# Reading a Nanobody Interface, Change by Change

The binder covers a patch of strands and loops on its target that mixes small nonpolar residues with lysines, arginines and a few acids. The target is a hemagglutinin from Enterobacter cloacae, possibly one domain of it, and the binder is a nanobody, numbered sequentially along the chain shown.

Target sequence: MDKQLQRVKELHALYDKSNKINHLTIDGNRIDLGTEGRRYGTAKVFNSQKLTDKQIHNYAQELAGNKKLEPVGPGVFNAKLGDGSSITLRSVSKSKEETGARWTIDVRGNPDLKNLAMKFNKVEIKFK

Starting binder sequence: QVQLQESGGGLVQPGGSLRLSCSASGSIFNILEMGWYRQALGKQRELVANISYDGSTSYIDSVKGRFTISRDNAKNMVYLQMNSLKPEDTAVYFCNADIIERGGGYYYDEYWGQGTQVTVSS

In silico complex, binder last:
């Protein structure tokens, strides 16, 4: 079983408006959706304070599958996937003070999420 | 502050060609992703082509073989060469980029241009 496919299916279920899912489970930790992300159409902000930075990095790497997240700038990592999509993991953001997010994961161009991206081919997952 | 500006749109006959340009200005550290999106009247904005910092490209199926995206990192420019244009390509074309800025610190944000109209007469 490919962990990447499982993580993408979980995101699909989370972003599908017909579902009432309000959490993710990462390393056995339930991470509940906060209230800060409602201003961003594709952004969801999670109360993930109990996760370590390493757990968040590992989750991003699972989304990237066999393509290693490489540093591309201070606090920014990127993996380009074989289907032309990408995963960006970043600790820098203009909204950081407002949302309190330590890390943001951008899932860009994923074909399984295209109609759920809400706008412009991207979803954002923010971790407080 | 970072700004994106498109140019090169216009009116062209079917089968013709246009080259769109997008200039990114401001305090830019790195541009991770640059792309072109289009929005036809009454339709949702859709991806057309994307180019990453490493030069990797992707295209939607309807433009493959006709459109070529390229970038000039030294000038912070992205280009879309559009050949064999069809009436279905008529839309406002928007430049989009994910940019790491350098100022008093580092910032990351997504930027959009104002759009440039491409009209393919039939």
């Amino acid at each position: 079983m490919d962990k990447q496919l499982q993580r993408v299916k979980e995101l699909h279920a989370l972003y599908d408006k017909s579902n009432k899912i309000n959490h993710l489970t990462i390393d056995g930790n339930r991470i509940d959706l906060g209230t800060e992300g409602r201003r961003y159409g594709t952004a969801k902000v999670f109360n993930s304070q109990k996760l370590t930075d390493k757990q968040i990095h590992n989750y991003a790497q699972e989304l990237a599958g066999n393509k290693k997240l490489e540093p591309v700038g201070p606090g920014v990592f990127n993996a380009k996937l074989g289907d032309g999509s990408s995963i960006t993991l970043r600790s820098v953001s203009k909204s950081k003070e407002e949302t309190g997010a330590r890390w943001t994961i951008d899932v860009r161009g994923n074909p399984d999420l295209k109609n759920l991206a809400m706008k412009f081919n991207k979803v954002e997952i923010k971790f407080k | 502050q970072v700004q994106l500006q498109e140019s090169g749109g216009g009116l062209v006959q079917p089968g013709g060609s246009l080259r769109l340009s997008c200039s990114a200005s401001g305090s830019i550290f790195n541009i991770l992703e640059m792309g072109w999106y289009r929005q036809a009247l009454g339709k949702q904005r859709e991806l057309v082509a994307n180019i990453s910092y490493d030069g990797s490209t992707s295209y939607i199926d309807s433009v493959k073989g006709r459109f070529t995206i390229s970038r000039d990192n030294a000038k912070n420019m992205v280009y879309l060469q559009m050949n064999s244009l069809k009436p279905e390509d008529t839309a406002v074309y928007f430049c989009n980029a994910d940019i790491i800025e350098r100022g008093g610190g580092y910032y990351y944000d997504e930027y959009w241009g104002q759009g440039t109209q491409v009209t393919v007469s039939s």

The strands contribute target V72, V76, K80, R90 and R108, among others, while loops add P74, G84 and F120. In the starting pose, binder F29, L32 and Y53 cover the nonpolar part, and D98 and E110 in CDR3 face positive charge. All structures and outcomes here are computed estimates that would need experimental confirmation.

## Round 1: Y108W

The change swaps one large aromatic for a larger one in the middle of CDR3. It is a far poorer predicted binder, so the starting design remains the best design so far. Binder Y108 lies against target V76, T88, R90 and V92 and hydrogen-bonds to target D106. With W108, the model no longer settles on a reliable pose. Tryptophan's extra bulk may be more than this spot accepts.

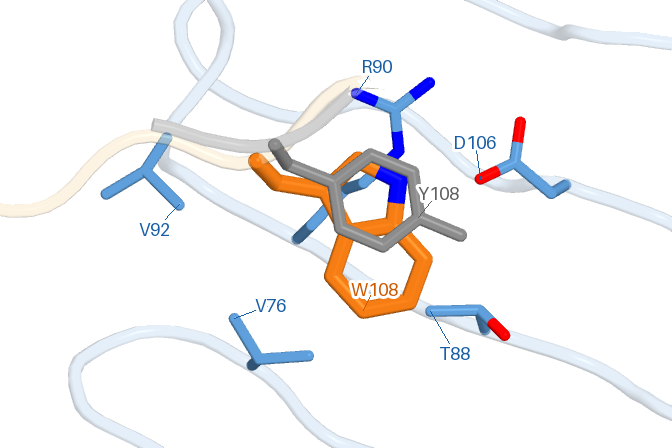
Y108W in close-up, with the old side chain gray, the new one orange, and target V76, T88, R90, V92 and D106 blue. Throughout, dashed lines are the polar contacts of just the one model drawn; the description keeps to bonds found in a majority of the models.

## Round 2: S58N, D98Q, Y108T

One change falls in CDR2 and two in CDR3. Together they make a better predicted binder, and all three are carried forward. N58 now rests on target G84, where S58 made only slight contact. D98 gives up its salt bridges with target R108 and K122; Q98 instead hydrogen-bonds to target T88 and still touches R108. T108 keeps only light contact with target V76 and R90. The pose shifts: binder N50 gains hydrogen bonds to target K80 and the backbone of G84, while E110 loses its salt bridge with K122. The smaller T108 may ease crowding, but no variant here separates the three changes.

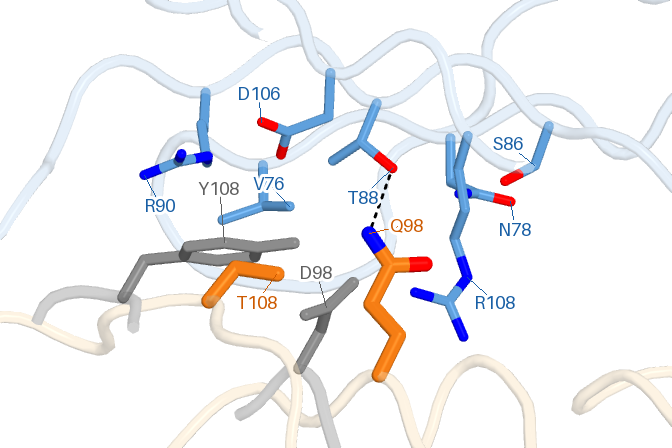
Y108T and D98Q in close-up, with target V76, N78, S86, T88, R90, D106 and R108.

## Round 3: F29S, E33D, N50L

Two changes sit in CDR1 and one in CDR2. The result is a far poorer predicted binder, and the round 2 design stands. Before the changes, binder F29 covers target G73 and P74, E33 forms salt bridges with target K80 and R108, and N50 hydrogen-bonds to K80 and the backbone of G84. Afterward, no dependable placement emerges. Serine is small and polar where phenylalanine was broad and nonpolar, and leucine cannot replace asparagine's side-chain hydrogen bonds. Either loss could matter; the round cannot say which does.

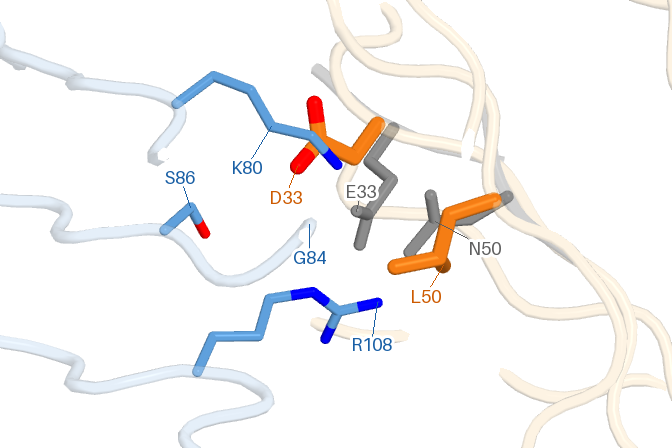
E33D and N50L laid onto the earlier design's pose, with target K80, G84, S86 and R108.

## Round 4: Y53S, Q98R, T108Y

This set touches CDR2 once and CDR3 twice, with T108Y restoring the starting residue. It is a far poorer predicted binder, and nothing is kept. In the best design so far, Y53 covers target V72, Q98 reaches T88 and R108, and T108 lightly meets V76 and R90. None of these contacts can be read with confidence in the variant. One plausible strain is R98, which brings positive charge toward the positively charged target R108, though the other two changes may contribute.

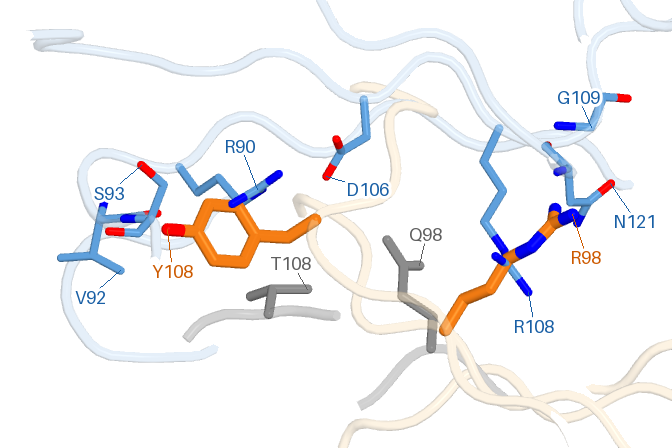
T108Y and Q98R laid onto the earlier design's pose, with target R90, V92, S93, D106, R108, G109 and N121.

## Round 5: F29T, S52A, Y53V

Here one CDR1 residue and two CDR2 neighbors change. This is again a far poorer predicted binder, leaving the round 2 design in place. Binder F29 had covered target G73 and P74, S52 had touched K80, and Y53 had covered V72. The model gives no trustworthy pose for their replacements. All three new side chains are smaller, so lost contact area is a reasonable suspicion, but the blame cannot be divided.

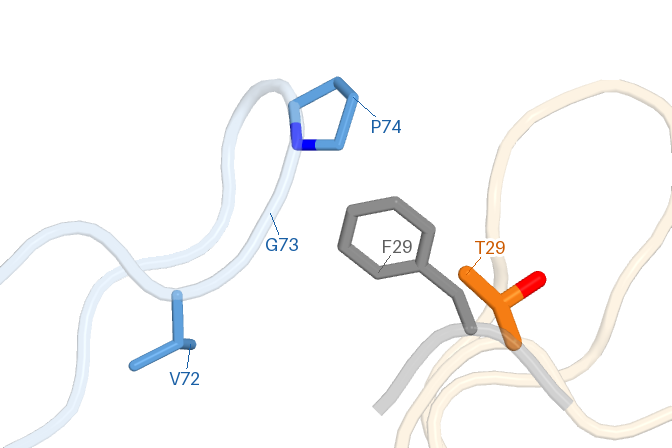
F29T in close-up, with target V72, G73 and P74.

## Round 6: Y53S

This single CDR2 change replaces a large aromatic with a small polar residue. It is a far poorer predicted binder, and Y53 stays. That residue lies over target V72, and with S53 the predicted complex loses its reliable placement. Serine offers much less nonpolar surface to a valine, which probably explains part of the drop. Because Y53S also appears in round 4, it could account for much of that result too.

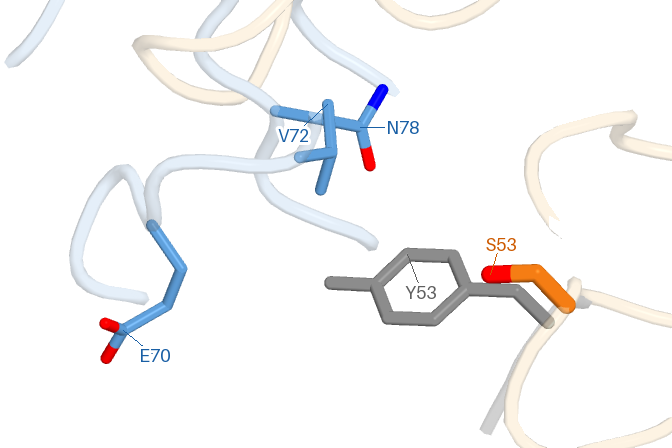
Y53S laid onto the earlier design's pose, with target E70, V72 and N78.

## Round 7: S52A, Y53I, A97F

Two changes are in CDR2, and the third puts an aromatic early in CDR3. The combination is a poorer predicted binder, though the drop is less severe than in round 6. A52 still touches target K80, as S52 did. I53 holds no steady contact, whereas Y53 covered V72, and F97 finds no lasting partner in place of A97's slight touch on R108. Isoleucine is nonpolar but lacks tyrosine's aromatic ring, which may be why V72 is left uncovered. The effect of F97 remains unresolved.

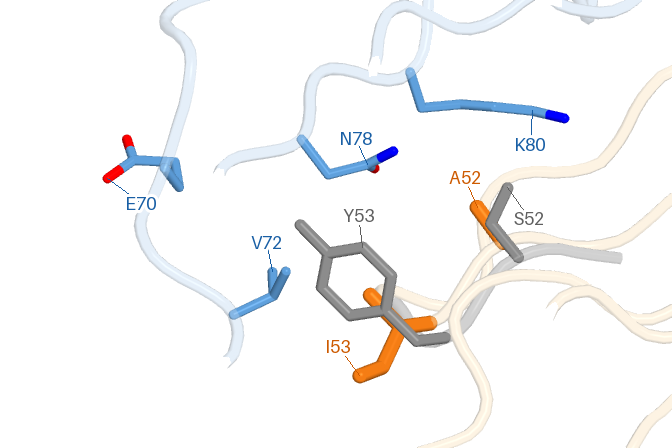
Y53I and S52A in close-up, with target E70, V72, N78 and K80.

## Round 8: F29W

A single CDR1 aromatic is exchanged for a bulkier one. It is a poorer predicted binder, and F29 is retained. Where F29 covers both target G73 and P74, W29 touches only P74. The larger ring system may fit less well beside the small glycine. Aromatic character alone, then, does not seem to be enough here.

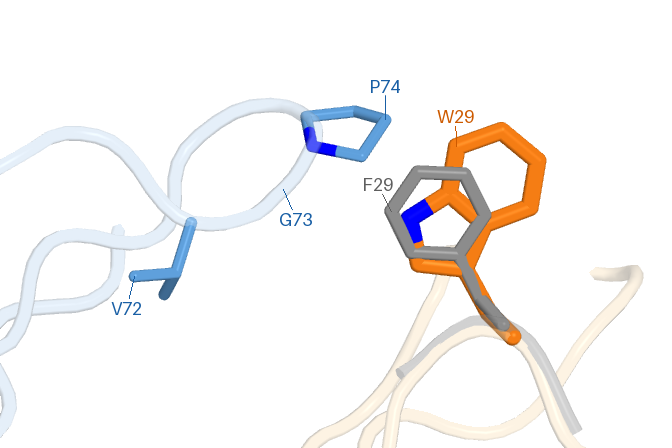
F29W in close-up, with target V72, G73 and P74.

## Round 9: N58Y, N96Q, D109Q

One CDR2 residue and two CDR3 residues change together. The design is a poorer predicted binder despite one visibly larger contact: Y58 spreads over target G82, D83 and G84, where N58 met only G84. Meanwhile Q96 loses N96's hydrogen bond to R108, and Q109 keeps a faint contact with K94 but none with K122. The lost hydrogen bond may outweigh the added surface. None of the three is carried forward.

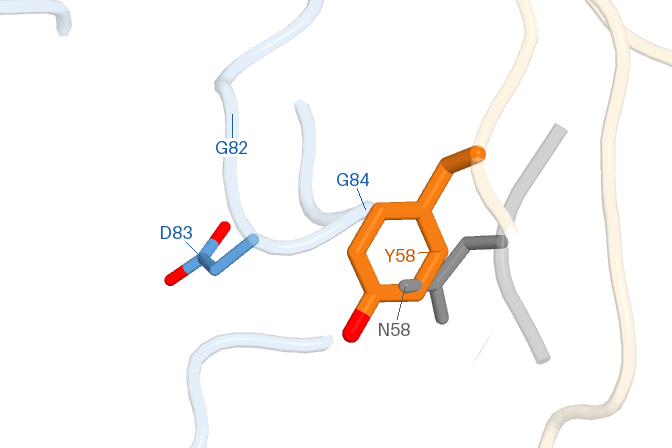
N58Y in close-up, with target G82, D83 and G84.

## Round 10: Q98D, I100L, T108L

All three changes lie in CDR3, and Q98D returns the starting residue. This is a far poorer predicted binder, so the round 2 design still leads. D98 gains a salt bridge with target R108 but gives up Q98's hydrogen bond to T88. L100 keeps V76 and loses V72, while L108 sits against R90. The pose also shifts, and binder N50 loses its hydrogen bonds to K80 and the backbone of G84. Those losses may cost more than the new salt bridge returns, though the changes cannot be ranked individually.

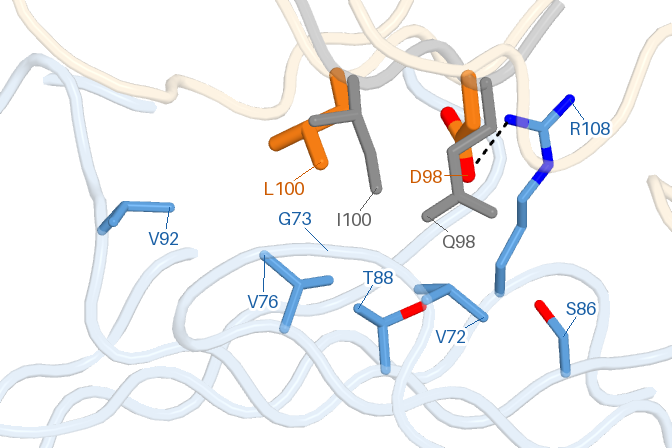
Q98D and I100L in close-up, with target V72, G73, V76, S86, T88, V92 and R108.

## Round 11: E110D

This CDR3 change shortens an acidic side chain while keeping its charge. It is about the same as a predicted binder, and E110 stays for now. E110 has a salt bridge with target R108; D110 has one with both R108 and K122. Elsewhere, Y111 gains a hydrogen bond to K94, and W112 gains contact with F120. Retained negative charge fits the steady result, but the added contacts bring no clear predicted gain.

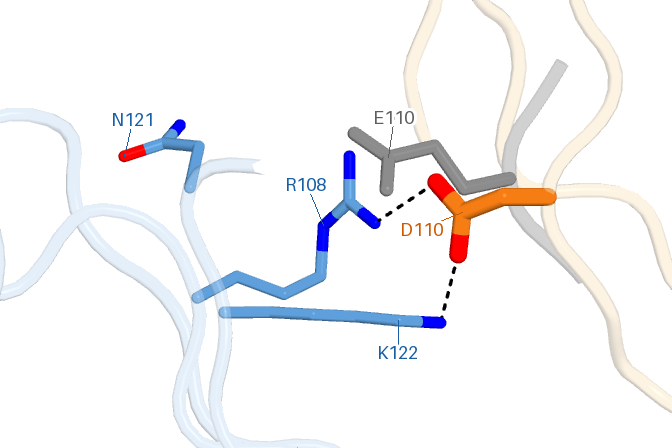
E110D in close-up, with target R108, N121 and K122.

## Round 12: N30V, Y53T, D109E

The changes are spread over CDR1, CDR2 and CDR3. Together they give a far poorer predicted binder, and the best design so far is untouched. N30 had hydrogen-bonded to the backbone of target V72, Y53 had covered V72 itself, and D109 had lightly met K94 and K122. The variant has no pose firm enough to interpret. Valine cannot supply N30's side-chain hydrogen bond, and threonine has less surface than tyrosine; either may contribute.

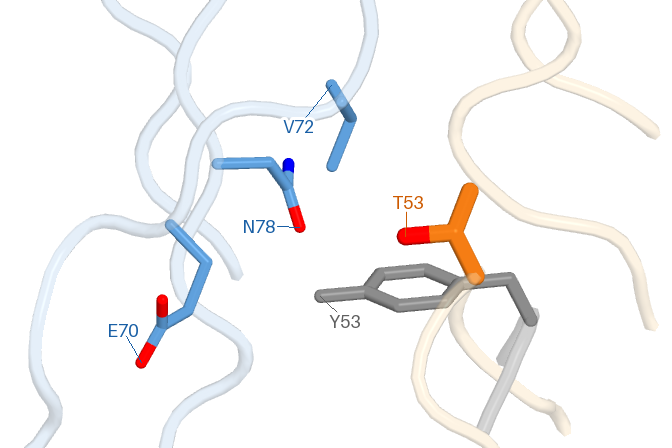
Y53T in close-up, with target E70, V72 and N78.

## Round 13: Y107F

This CDR3 change removes a hydroxyl and keeps the aromatic ring. The variant is about the same as a predicted binder, and Y107 is kept. Both residues lie against target V92, S93 and K94. The ring probably supplies most of what this position offers, since losing the hydroxyl changes little.

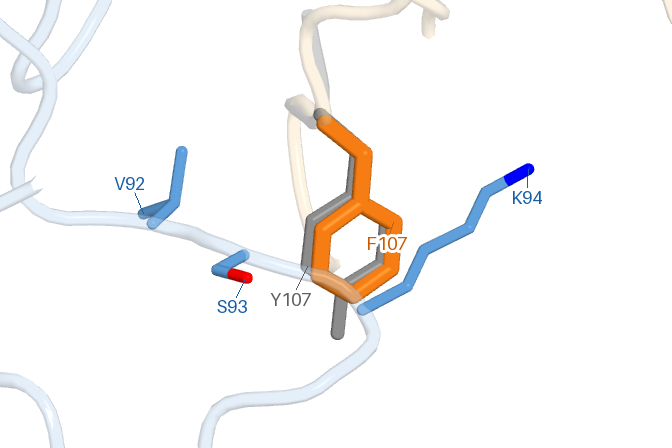
Y107F in close-up, with target V92, S93 and K94.

## Round 14: N30R

One CDR1 residue becomes longer and positively charged. It is a better predicted binder, and R30 joins the best design so far. R30 keeps N30's hydrogen bond to the backbone of target V72, while binder N50 loses its hydrogen bond to K80. These contacts do not explain the improvement. What they do show is that the V72 backbone contact survives a much larger side chain.

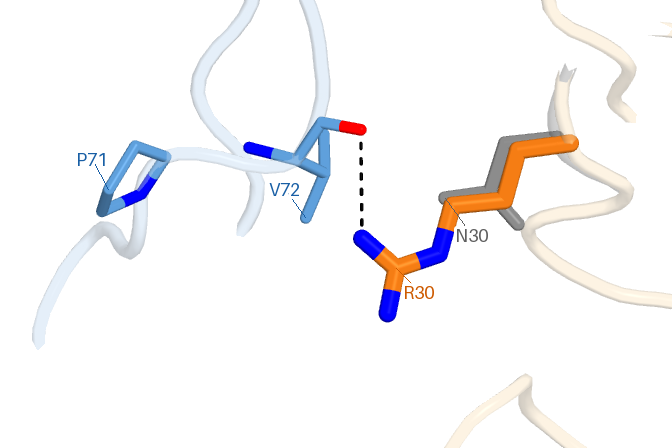
N30R in close-up, with target P71 and V72.

## Round 15: S52L, Y53S, E110D

Two neighboring CDR2 residues change along with the CDR3 acid. The trio is a better predicted binder and becomes the best design so far. L52 covers target K80 and G84, where S52 touched only K80. S53 hydrogen-bonds to K80, replacing Y53's contact with V72 and K80, and D110 bridges both R108 and K122. The pose shifts: D54 meets K80 and T108's backbone hydrogen-bonds to R90, while N58 leaves G84 and N96 loses R108. Y53S failed alone in round 6, so its new setting, perhaps including the larger L52, seems to matter.

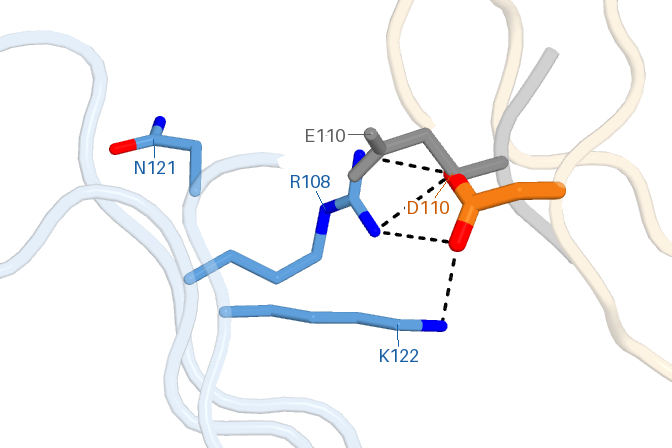
E110D in close-up, with target R108, N121 and K122.

## Round 16: Q98D, T108Y, D110E

Three CDR3 positions return to their starting residues. This is a far poorer predicted binder, and none of the reversals is kept. Q98 had joined target T88 and R108, T108 had met R90 through both contact and a backbone hydrogen bond, and D110 had bridged R108 and K122. The model cannot place the variant dependably. Tyrosine's greater bulk at 108 is one possible cause, in line with round 1, but it is not isolated here.

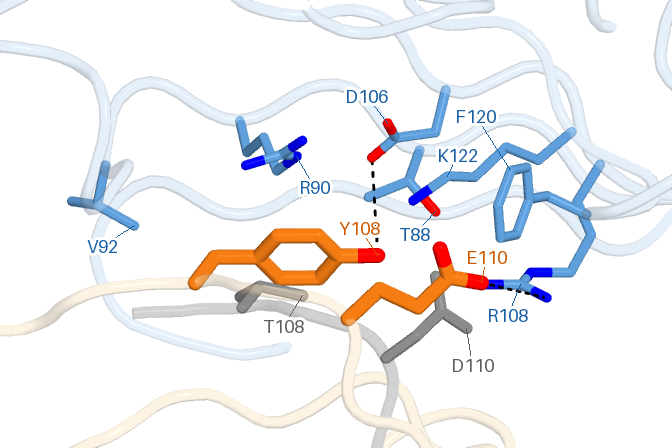
T108Y and D110E in close-up, with target T88, R90, V92, D106, R108, F120 and K122.

## Round 17: S53Y, Q98D, D110E

One CDR2 position and two CDR3 positions revert to starting residues. The design is a far poorer predicted binder, so the round 15 design holds. Y53 regains target V72 but loses S53's hydrogen bond to K80. D98 touches R108 without Q98's hydrogen bond to T88. E110 keeps R108 and adds contacts at N121, yet its salt bridge with K122 is gone. The pose shifts, and L52 loses G84. Tyrosine may no longer suit position 53 beside L52, though the other reversals could also be responsible.

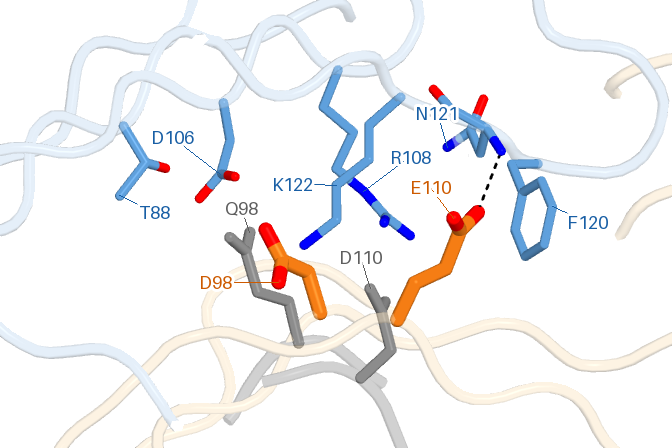
D110E and Q98D in close-up, with target T88, D106, R108, F120, N121 and K122.

## The best design

The round 15 design is the overall best, and a far better predicted binder than the start. It carries N30R, S52L, Y53S, S58N, D98Q, Y108T and E110D.

Final binder sequence: QVQLQESGGGLVQPGGSLRLSCSASGSIFRILEMGWYRQALGKQRELVANILSDGSTNYIDSVKGRFTISRDNAKNMVYLQMNSLKPEDTAVYFCNAQIIERGGGYYTDDYWGQGTQVTVSS

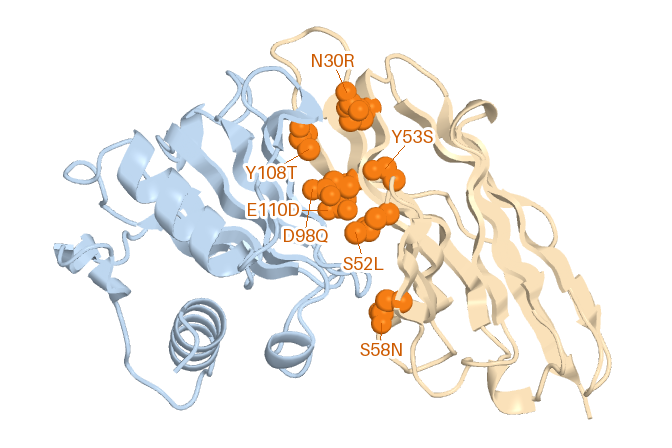
The whole final complex, with the target pale blue, the binder pale orange, and side chains that differ from the start shown as orange spheres.

## What this target wants from a binder

In CDR1, the predictions favor phenylalanine at 29, against target G73 and P74. Tryptophan is poorer there on its own, and serine and threonine appear only in failing combinations. Arginine at 30 is favored by a direct test, though its contacts do not reveal why. An acid at 33 suits target R108; shortening it to aspartate was tried only alongside other changes.

In CDR2, positions 52 and 53 are best considered together. Beside S52, the predictions favor Y53 over target V72; in the final design, L52 covers K80 and G84 while S53 hydrogen-bonds to K80. A polar N50, able to reach the backbone of G84, also looks worth keeping.

In CDR3, the predictions favor a neutral, polar glutamine at 98, which reaches T88 and R108, and a small threonine at 108. Tryptophan at 108 fails alone, while tyrosine and leucine fail there only in company. An acid at 110 answers the positive charge of R108 and K122, with little to choose between aspartate and glutamate when that change is tested alone. An aromatic at 107 is enough, with or without its hydroxyl.

The main things to avoid are bulk at 108, loss of the phenylalanine at 29, and positive charge at 98 facing R108, the last with less certainty. The broader lesson is that more contacts, or even a new salt bridge, do not guarantee a better predicted binder: each change has to suit the pose around it.